# Mutating a minibinder against a von Hippel-Lindau beta domain protein

The target was the von Hippel-Lindau disease tumour suppressor beta domain-containing protein from Nyssorhynchus.

Target sequence: MANSRAPLKSEQSEIRSFVKYINTTQRPVEVLWVDYSGRASHFKLLQPREFCLVNTYVTHPWRFRDRETGEQMHVRNQTVYMPEPWFTSFDSNGKLTRKEIRIHFPLRTLRENCLWRITELVPGEDGLRVLEIPRILVDELLDRRKNKLAARRS

Starting binder: QMSLEERFQRFAARPIERLFNNNGNGNVPPQEDDDDDDASSPVMRRKVRLFRRLMRLFRRLMGV

Predicted structure:
């Protein structure tokens, strides 16, 4: 049942998937394979605009992060990429191709962009607390600052 | 509703298991490749040919 979700991890290596991971950002991006134990394992470091060719499997999850800040990067607006079977990857001429998987920064809503921007512009926790805005937003900004600092160190 | 590709996958999986299975012995982790044309390896070329034959047969059976 959906209320007890299975852990994110690689399952048996059965169906091949051929991908090309492309770092479309200006940041060094670490490509992570989520292994059979559910650990995110370093696979490759991609400098800006670099790519790597990977022969993987359906049911093997992949994640991506900024090597220096720890920020989770996205593929198709999600943090986890789940490869598709090789037989879904034919071009219009019937030739088997690699799926191009573009790694990009997270898409944020207008609200999230504003909150993110405030944490960039306002120094320290004391600066956030003196903002003349509702307490619930101050608390959210403090929480976002805390999580941002933690992500940078992990 | 299942797509044509999903219906084909079910059709093909039963008769030819190795079309969809990795022929390796046990769990082989993902591997980096140096060649953009790796999908055209001899093993994969044979799988692609078999897939195309099965898809033609399937389409005839489905009246498409």
């Amino acid at each position: 049942m959906a209320n007890s979700r299975a852990p994110l991890k690689s399952e048996q290596s059965e169906i091949r998937s051929f991908v090309k991971y492309i770092n479309t950002t200006q940041r060094p991006v670490e490509v992570l394979w989520v292994d059979y134990s559910g650990r995110a394992s370093h696979f490759k470091l991609l400098q800006p605009r670099e790519f790597c060719l990977v022969n993987t499997y359906v049911t093997h999850p992949w994640r991506f992060r900024d090597r220096e800040t720890g920020e989770q990067m996205h593929v198709r607006n999600q943090t986890v990429y789940m490869p598709e079977p090789w037989f879904t990857s034919f071009d219009s001429n019937g030739k088997l191709t690699r799926k191009e998987i573009r790694i990009h920064f997270p898409l944020r809503t207008l609200r999230e962009n504003c909150l993110w921007r405030i944490t960039e512009l306002v120094p320290g926790e004391d600066g956030l607390r003196v903002l003349e805005i509702p307490r619930i937003l101050v608390d959210e900004l403090l929480d976002r600052r805390k999580n941002k600092l933690a992500a940078r160190r992990s | 509703q299942m797509s044509l590709e999903e219906r084909f996958q079910r059709f093909a999986a039963r008769p030819i298991e190795r079309l969809f299975n990795n022929n390796g012995n046990g769990n082989v982790p993902p591997q980096e490749d140096d060649d953009d044309d790796d999908a055209s390896s001899p093993v994969m070329r044979r799988k692609v040919r078999l897939f195309r034959r099965l898809m033609r047969l399937f389409r005839r059976l489905m009246g498409v």

All structures and changes in binding described here were predicted, and none was measured.

## Asp37Ser and Met44Lys

With serine in place of the binder's Asp37 and lysine in place of Met44, the mutant came out behind the reference, initially the starting design, in the prediction. It had no reliable pose. Asp37 had only grazed the target, but Met44, in the second helix, had lain against target Phe18 and Trp86, where a charge was probably unwelcome.

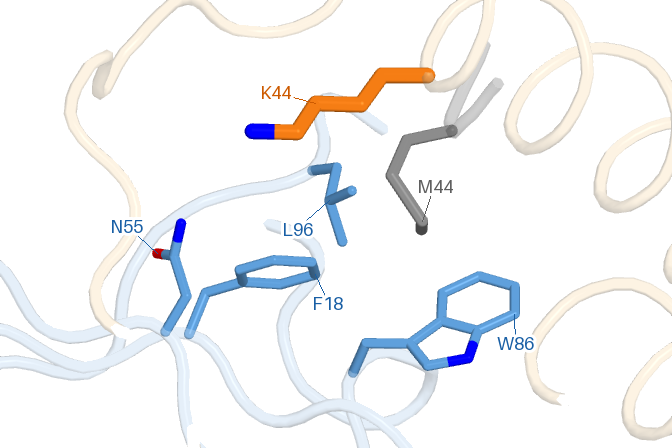
Met44Lys overlaid on the reference pose, with the old side chain gray, the new one orange, and target Phe18, Asn55, Trp86 and Leu96 blue. The close-ups each come from a single predicted structure, whose polar contacts are dashed; only those that persist from model to model count as bonds in the text.

## Asn27Ser, Pro30Met and Gln31Met

Serine in place of Asn27, with methionines in place of Pro30 and Gln31, left the mutant far behind in the prediction, without a dependable pose. All three lay in the long loop between the binder's helices. Pro30 had nestled among target Trp33, Thr56, His60 and Trp62, so losing its rigid ring was one plausible cause.

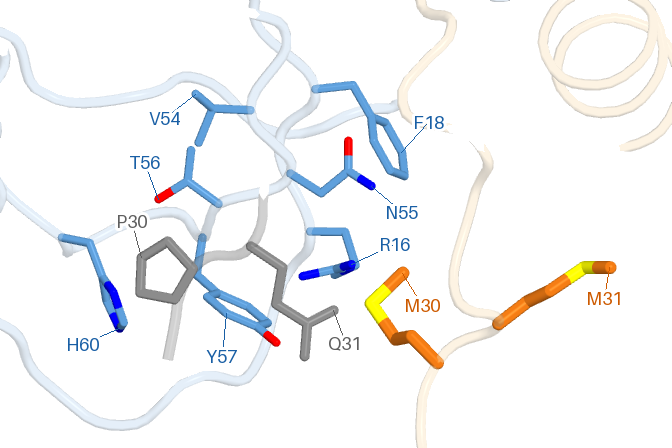
Pro30Met and Gln31Met overlaid on the reference pose, near target Val54, Asn55, Thr56 and His60.

## Asn22Tyr and Asn27Ser

The mutant with tyrosine in place of Asn22 and serine in place of Asn27 came out behind, its predicted placement uncertain. Asn22 had brushed target Ser13 and Glu14, while Asn27 had rested on target Tyr36. Either the added bulk or the shorter side chain could have been responsible.

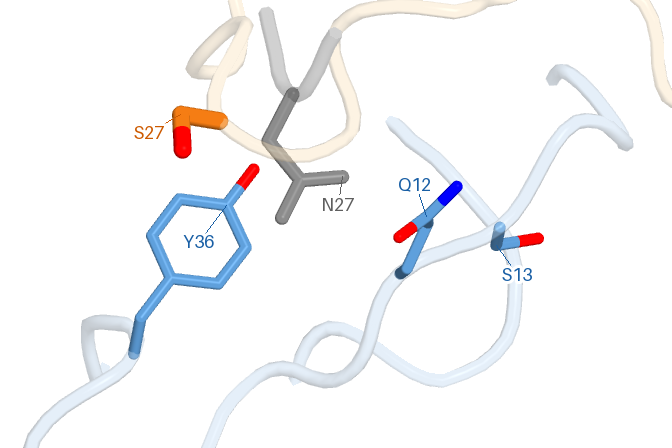
Asn27Ser beside target Gln12, Ser13 and Tyr36.

## Phe20Leu

Leucine in place of Phe20 came out level with the reference in the prediction. Neither side chain at this first-helix position made lasting contact with the target, so the ring appeared dispensable. A few contacts shifted elsewhere, and the starting design remained the reference.

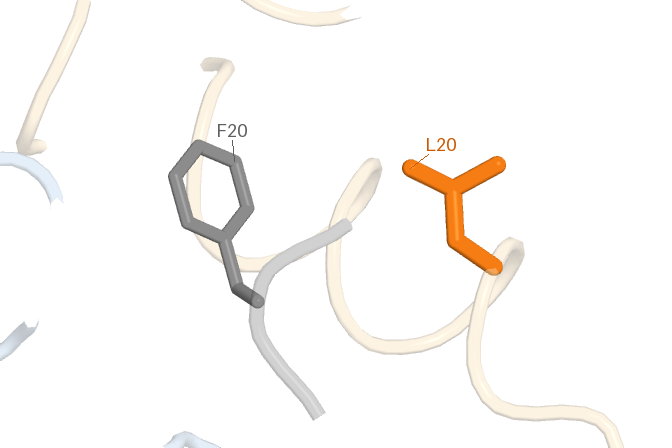
Phe20Leu, with the old binder overlaid on the new pose and no target residue near enough to draw.

## Asn21Leu, Pro30Ile and Asp36Leu

Leucines in place of Asn21 and Asp36, with isoleucine in place of Pro30, fell behind in the prediction and gave no trustworthy pose. Asn21 had been peripheral, whereas Asp36 had formed a salt bridge with target Arg98. Isoleucine kept position 30 hydrophobic but could not restrain the backbone as proline does, which may have mattered.

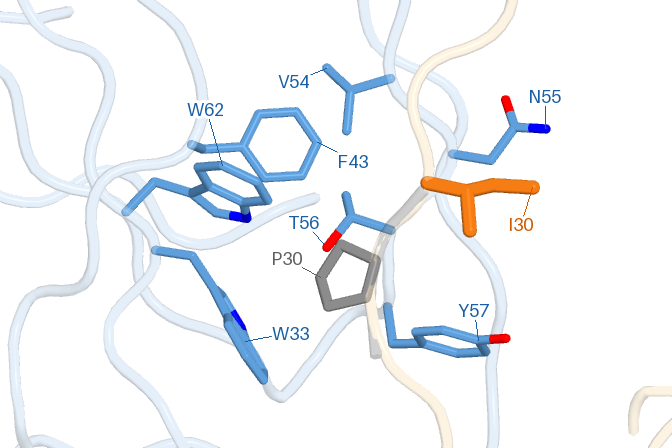
Pro30Ile among target Trp33, Phe43, Thr56 and Trp62.

## Phe20Leu, Asn21Asp and Val28Pro

Combining leucine in place of Phe20, aspartate in place of Asn21 and proline in place of Val28 put the mutant far behind, with no reliable predicted pose. The leucine alone had been harmless, which pointed to the other two. Val28 had hydrogen-bonded through its backbone to target Ser13 and Tyr36, and proline lacks an amide hydrogen. Aspartate also brought negative charge near target Glu14.

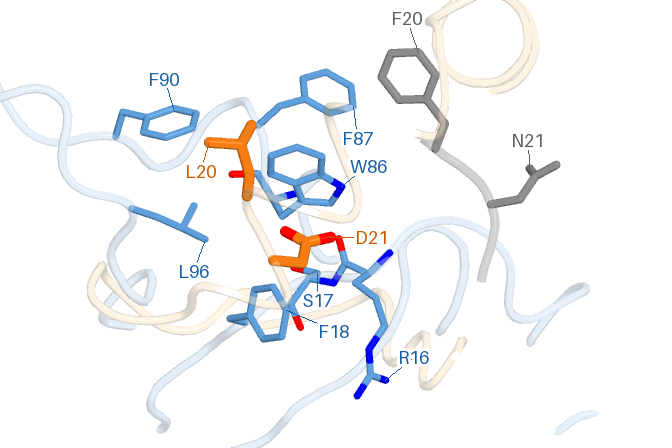
Phe20Leu and Asn21Asp overlaid on the reference pose, with target Arg16, Phe18, Trp86 and Phe87.

## Asp36Glu and Lys47Asn

Glutamate in place of Asp36 and asparagine in place of Lys47 made no appreciable difference to the prediction and were not kept. The longer acid still touched target Leu53, but paired with target Lys20 instead of Arg98. Asn47 lay against target Trp86 as the lysine had, so the contacts were largely exchanged for equivalents.

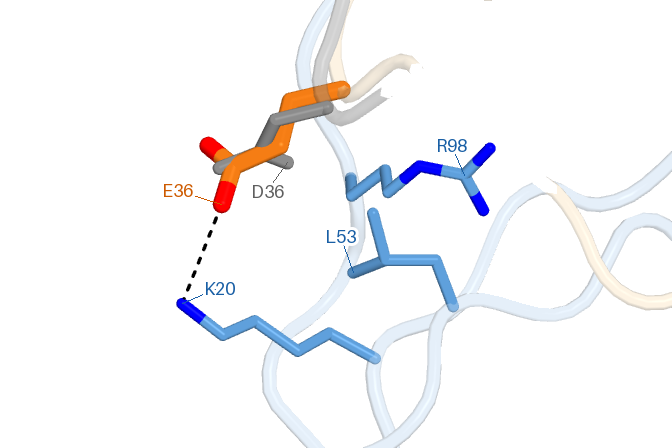
Asp36Glu with target Lys20, Leu53 and Arg98.

## Glu32Asp and Arg52Val

The prediction placed aspartate in place of Glu32, paired with valine in place of Arg52, far behind, and the pose was unresolved. Glu32 had lain along target Phe43 and formed a salt bridge with target Lys44, a reach that aspartate may have lacked. Valine could not reproduce Arg52's hydrogen bond to the backbone of target Gly94. Either loss could have contributed.

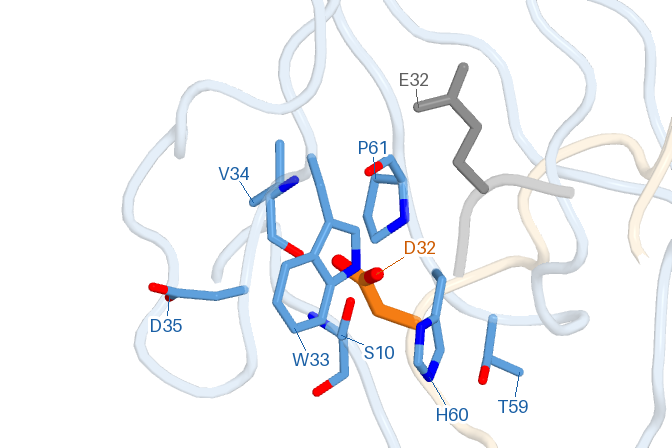
Glu32Asp overlaid on the reference pose, with target Trp33, Asp35 and His60.

## Leu19Glu, Lys47Asn and Phe51Trp

Glutamate in place of Leu19, asparagine in place of Lys47 and tryptophan in place of Phe51 came out even in the prediction, leaving the reference unchanged. Position 19 stayed clear of the target, and Asn47 again touched target Trp86. Trp51 met the same target rings as phenylalanine, Trp86, Phe87 and Phe90, suggesting room for either aromatic. Asp36 lost its salt bridge to target Arg98 without a net cost.

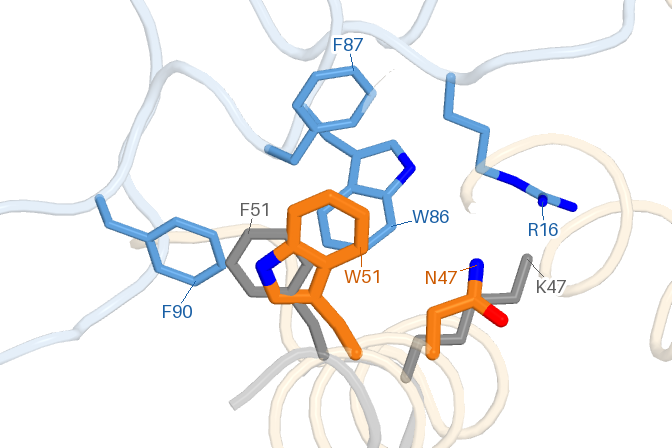
Phe51Trp and Lys47Asn with target Arg16, Trp86, Phe87 and Phe90.

## Asn21Leu, Asn22Ala and Gln31His

With leucine in place of Asn21, alanine in place of Asn22 and histidine in place of Gln31, the mutant drew level in the prediction and was not adopted. His31 kept the backbone pairing with target Asn55 and added a further hydrogen bond to it. Leu21 and Ala22 engaged target Glu14, and Ala22 also touched target Tyr57. Contacts lost by binder Asp35, Asp36 and Ala39 may have offset these gains.

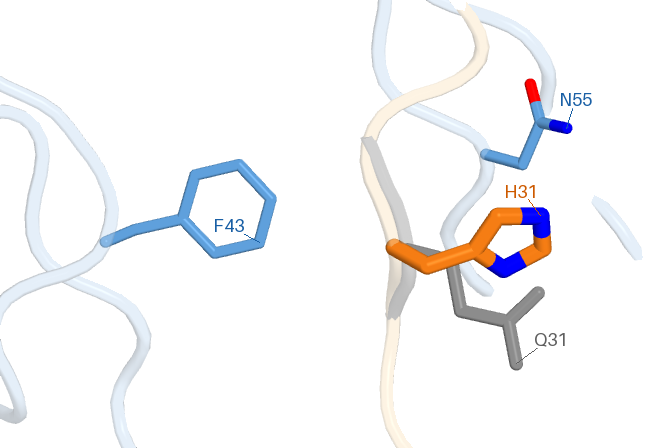
Gln31His beside target Phe43 and Asn55.

## Asn25Val and Asp33Met

Valine in place of Asn25 and methionine in place of Asp33 came out ahead in the prediction, and this mutant became the reference. Position 25 had no steady contact before or after. Met33 kept the backbone pairing with target Leu53 and the packing against target Asn55, while giving up the aspartate's hydrogen bond to Asn55 and salt bridge to target Arg98.

A nonpolar side chain may have been easier to bury against this strand, although neither mutation was tested alone. The first helix also gained contacts, including Arg10 with target Phe87 and Arg14 with target Glu14.

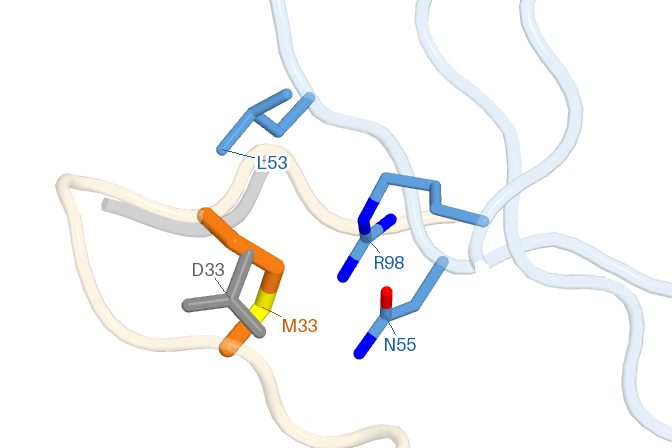
Asp33Met with target Leu53, Asn55 and Arg98.

## Arg10Tyr and Asn27Pro

Tyrosine in place of Arg10 and proline in place of Asn27 came out far behind the new reference in the prediction. Arg10 had leaned on target Phe87 and Asn27 on target Tyr36. With no dependable pose, this mutant alone could not show which change was responsible.

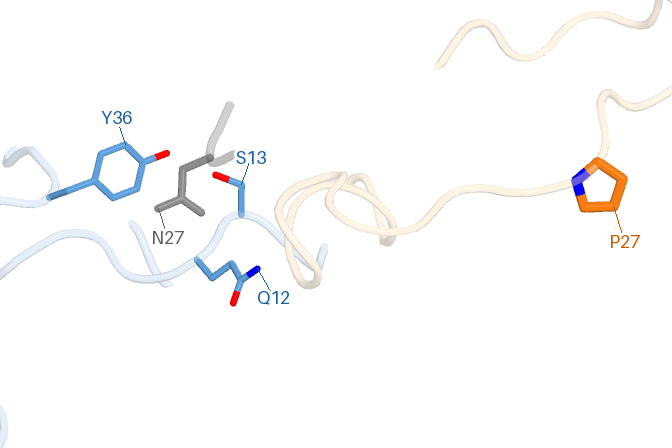
Asn27Pro overlaid on the reference pose, near target Gln12, Ser13 and Tyr36.

## Glu32Lys, Asp34Pro and Asp38Arg

Lysine in place of Glu32, proline in place of Asp34 and arginine in place of Asp38 also finished far behind, with the predicted placement uncertain. Lys32 would have faced target Lys44 with a like charge, and Arg38 replaced a hydrogen-bond partner of target Asn55. Asp34 had only skimmed target Leu53, but proline could have distorted the neighbouring backbone pairing.

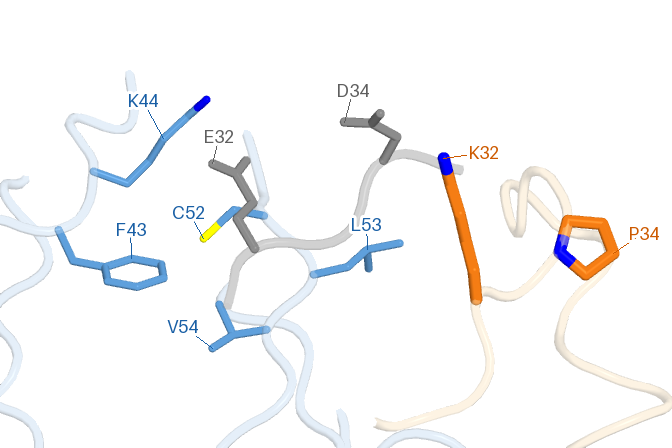
Glu32Lys and Asp34Pro overlaid on the reference pose, near target Phe43, Lys44 and Leu53.

## Arg10Tyr

On its own, tyrosine in place of Arg10 came out far ahead in the prediction and was carried forward. Where arginine had touched only target Phe87, the ring also reached target Ile15 and Pro85, probably covering this hydrophobic patch better than a flexible, charged chain. Binder Pro30 gained contact with target Phe43 as well. The result implicated Pro27 in the earlier setback, when this same tyrosine had accompanied it.

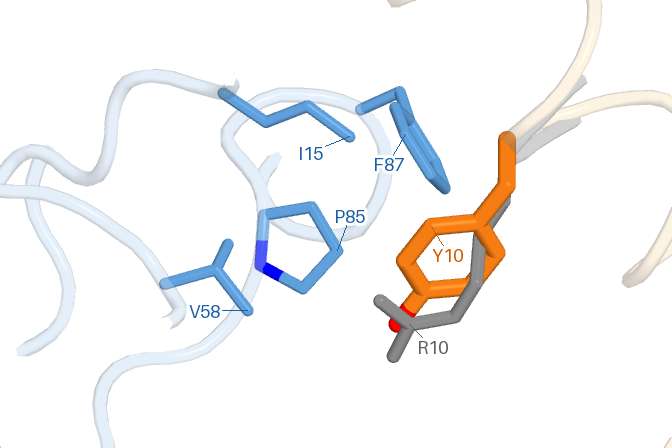
Arg10Tyr among target Ile15, Val58, Pro85 and Phe87.

## Gln9His, Tyr10Asn and Arg52Gln

Histidine in place of Gln9, asparagine in place of Tyr10 and glutamine in place of Arg52 dropped the mutant far behind in the prediction. Positions 9 and 10 both lost hold of the target, and Gln52 merely grazed target Phe90 and Gly94 without the former hydrogen bond. Binder Lys47 also came near the like charge of target Arg16. Losing the tyrosine probably accounted for part of the decline.

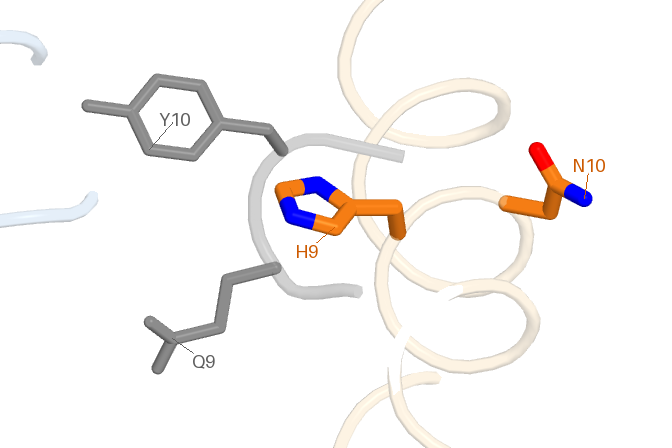
Tyr10Asn and Gln9His, with the old binder overlaid on the new pose and no target residue near enough to draw.

## Asn22Pro, Asn27Pro and Val28Pro

Prolines in place of Asn22, Asn27 and Val28 came out behind in the prediction. Position 22 remained off the interface, and Pro27 still rested on target Tyr36. Pro28 kept the backbone hydrogen bond to Tyr36 and the contact with target Tyr57, but lost the bond to target Ser13. Binder Pro30 also slipped off target Phe43, suggesting that the stiffened loop fitted less well.

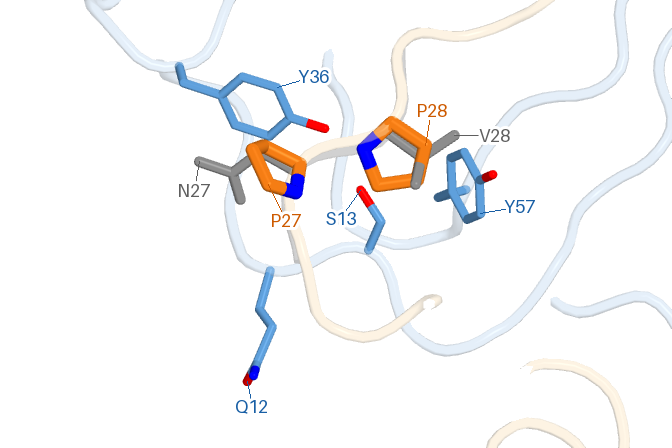
Val28Pro and Asn27Pro with target Gln12, Ser13, Tyr36 and Tyr57.

## Gln31Leu

Leucine in place of Gln31 was enough to put the mutant far behind, without a credible predicted pose. Gln31 had paired with target Asn55 through the backbone, which leucine could also do, so the contacts did not explain the result. Histidine had been tolerated here, while methionine had appeared in a mutant that fell far behind, suggesting a preference for polar side chains.

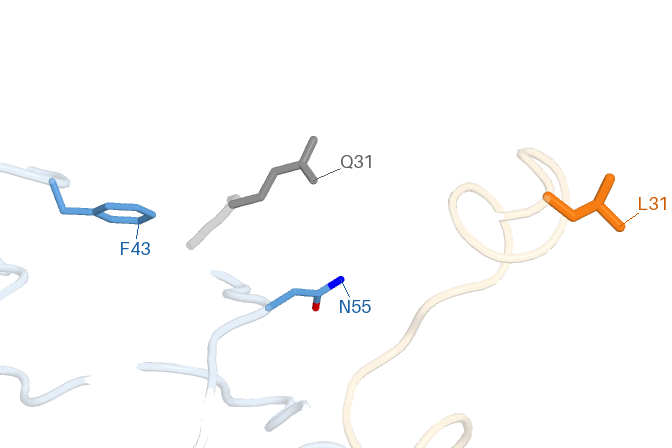
Gln31Leu overlaid on the reference pose, beside target Phe43 and Asn55.

## Pro29Leu and Ala39Ser

The mutant carrying leucine in place of Pro29 and serine in place of Ala39 trailed far behind in the prediction, and its pose was unreliable. Pro29 had sat against target Trp33, and Ala39 against target Leu96. Loosening the loop or bringing a hydroxyl to a hydrophobic contact could each have been costly.

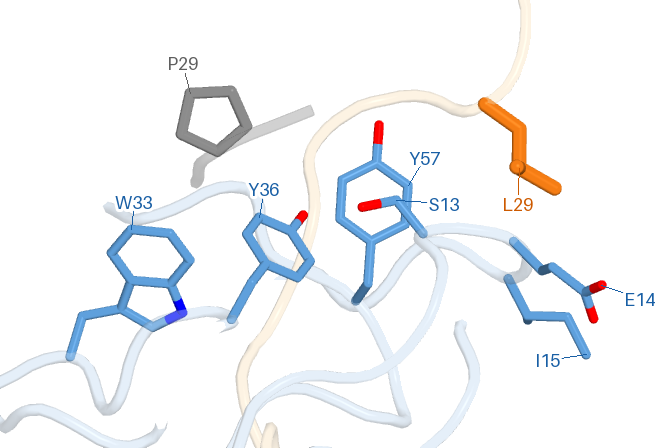
Pro29Leu overlaid on the reference pose, with target Ser13, Trp33, Tyr36 and Tyr57.

## Gly24Gln, Asp35Glu and Lys47Met

Glutamine in place of Gly24, glutamate in place of Asp35 and methionine in place of Lys47 came out ahead in the prediction, and all three were kept. Position 24 stayed away from the target, and position 35 still only brushed target Leu53. Lys47 had skirted target Arg16 and Trp86, whereas Met47 settled against the tryptophan.

Binder Glu17 gained a salt bridge to target Arg16, and binder Gly26 gained backbone hydrogen bonds to target Ser13. Better packing without a nearby like charge was a plausible explanation, but the methionine was never isolated, and uncharged asparagine there had accompanied no gain.

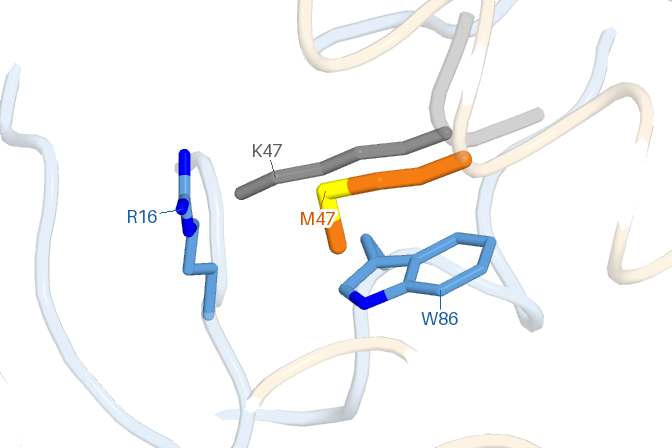
Lys47Met beside target Arg16 and Trp86.

## The final design and the target's preferences

That mutant was the best of the run, far ahead of the start in the prediction and with a confidently modelled interface. It carried Tyr10, Gln24, Val25, Met33, Glu35 and Met47.

Final binder: QMSLEERFQYFAARPIERLFNNNQVGNVPPQEMDEDDDASSPVMRRMVRLFRRLMRLFRRLMGV

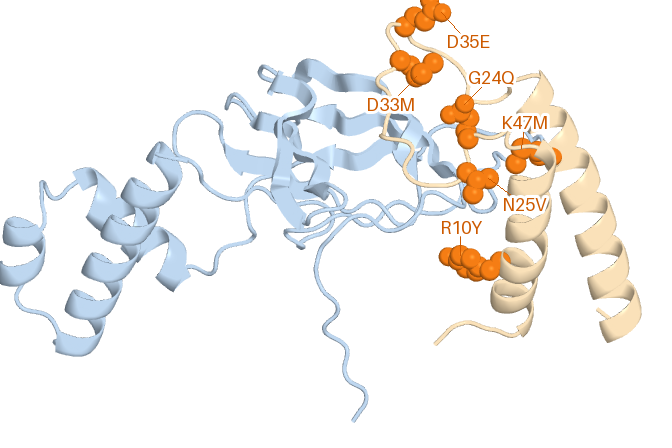
The final complex, with the target pale blue, the binder pale orange and side chains differing from the start as orange spheres.

The predictions favored hydrophobic cover from both helices. The clearest gain came from tyrosine at binder position 10, against target Ile15, Pro85 and Phe87. In the second helix, methionines at 44 and 47, valine at 48 and an aromatic at 51 together covered target Phe18, Trp86, Phe87 and Phe90. At the margins, binder Glu17 paired with target Arg16, and binder Arg52 reached the backbone of target Gly94.

In the loop, the predictions favored keeping Asn27 and Val28 near target Tyr36, Pro29 and Pro30 against target Trp33, a polar residue at 31, and Glu32 opposite target Lys44. Binder positions 31 and 33 paired through the backbone with target Asn55 and Leu53, and methionine suited 33, while salt bridges to target Arg98 appeared dispensable.

The best-supported things to avoid were leucine at 31 and proline at 27. Proline at 28, lysine at 44, and replacements for Pro29, Pro30, Glu32 or Arg52 also accompanied weaker predicted binding, though only in combination with other mutations.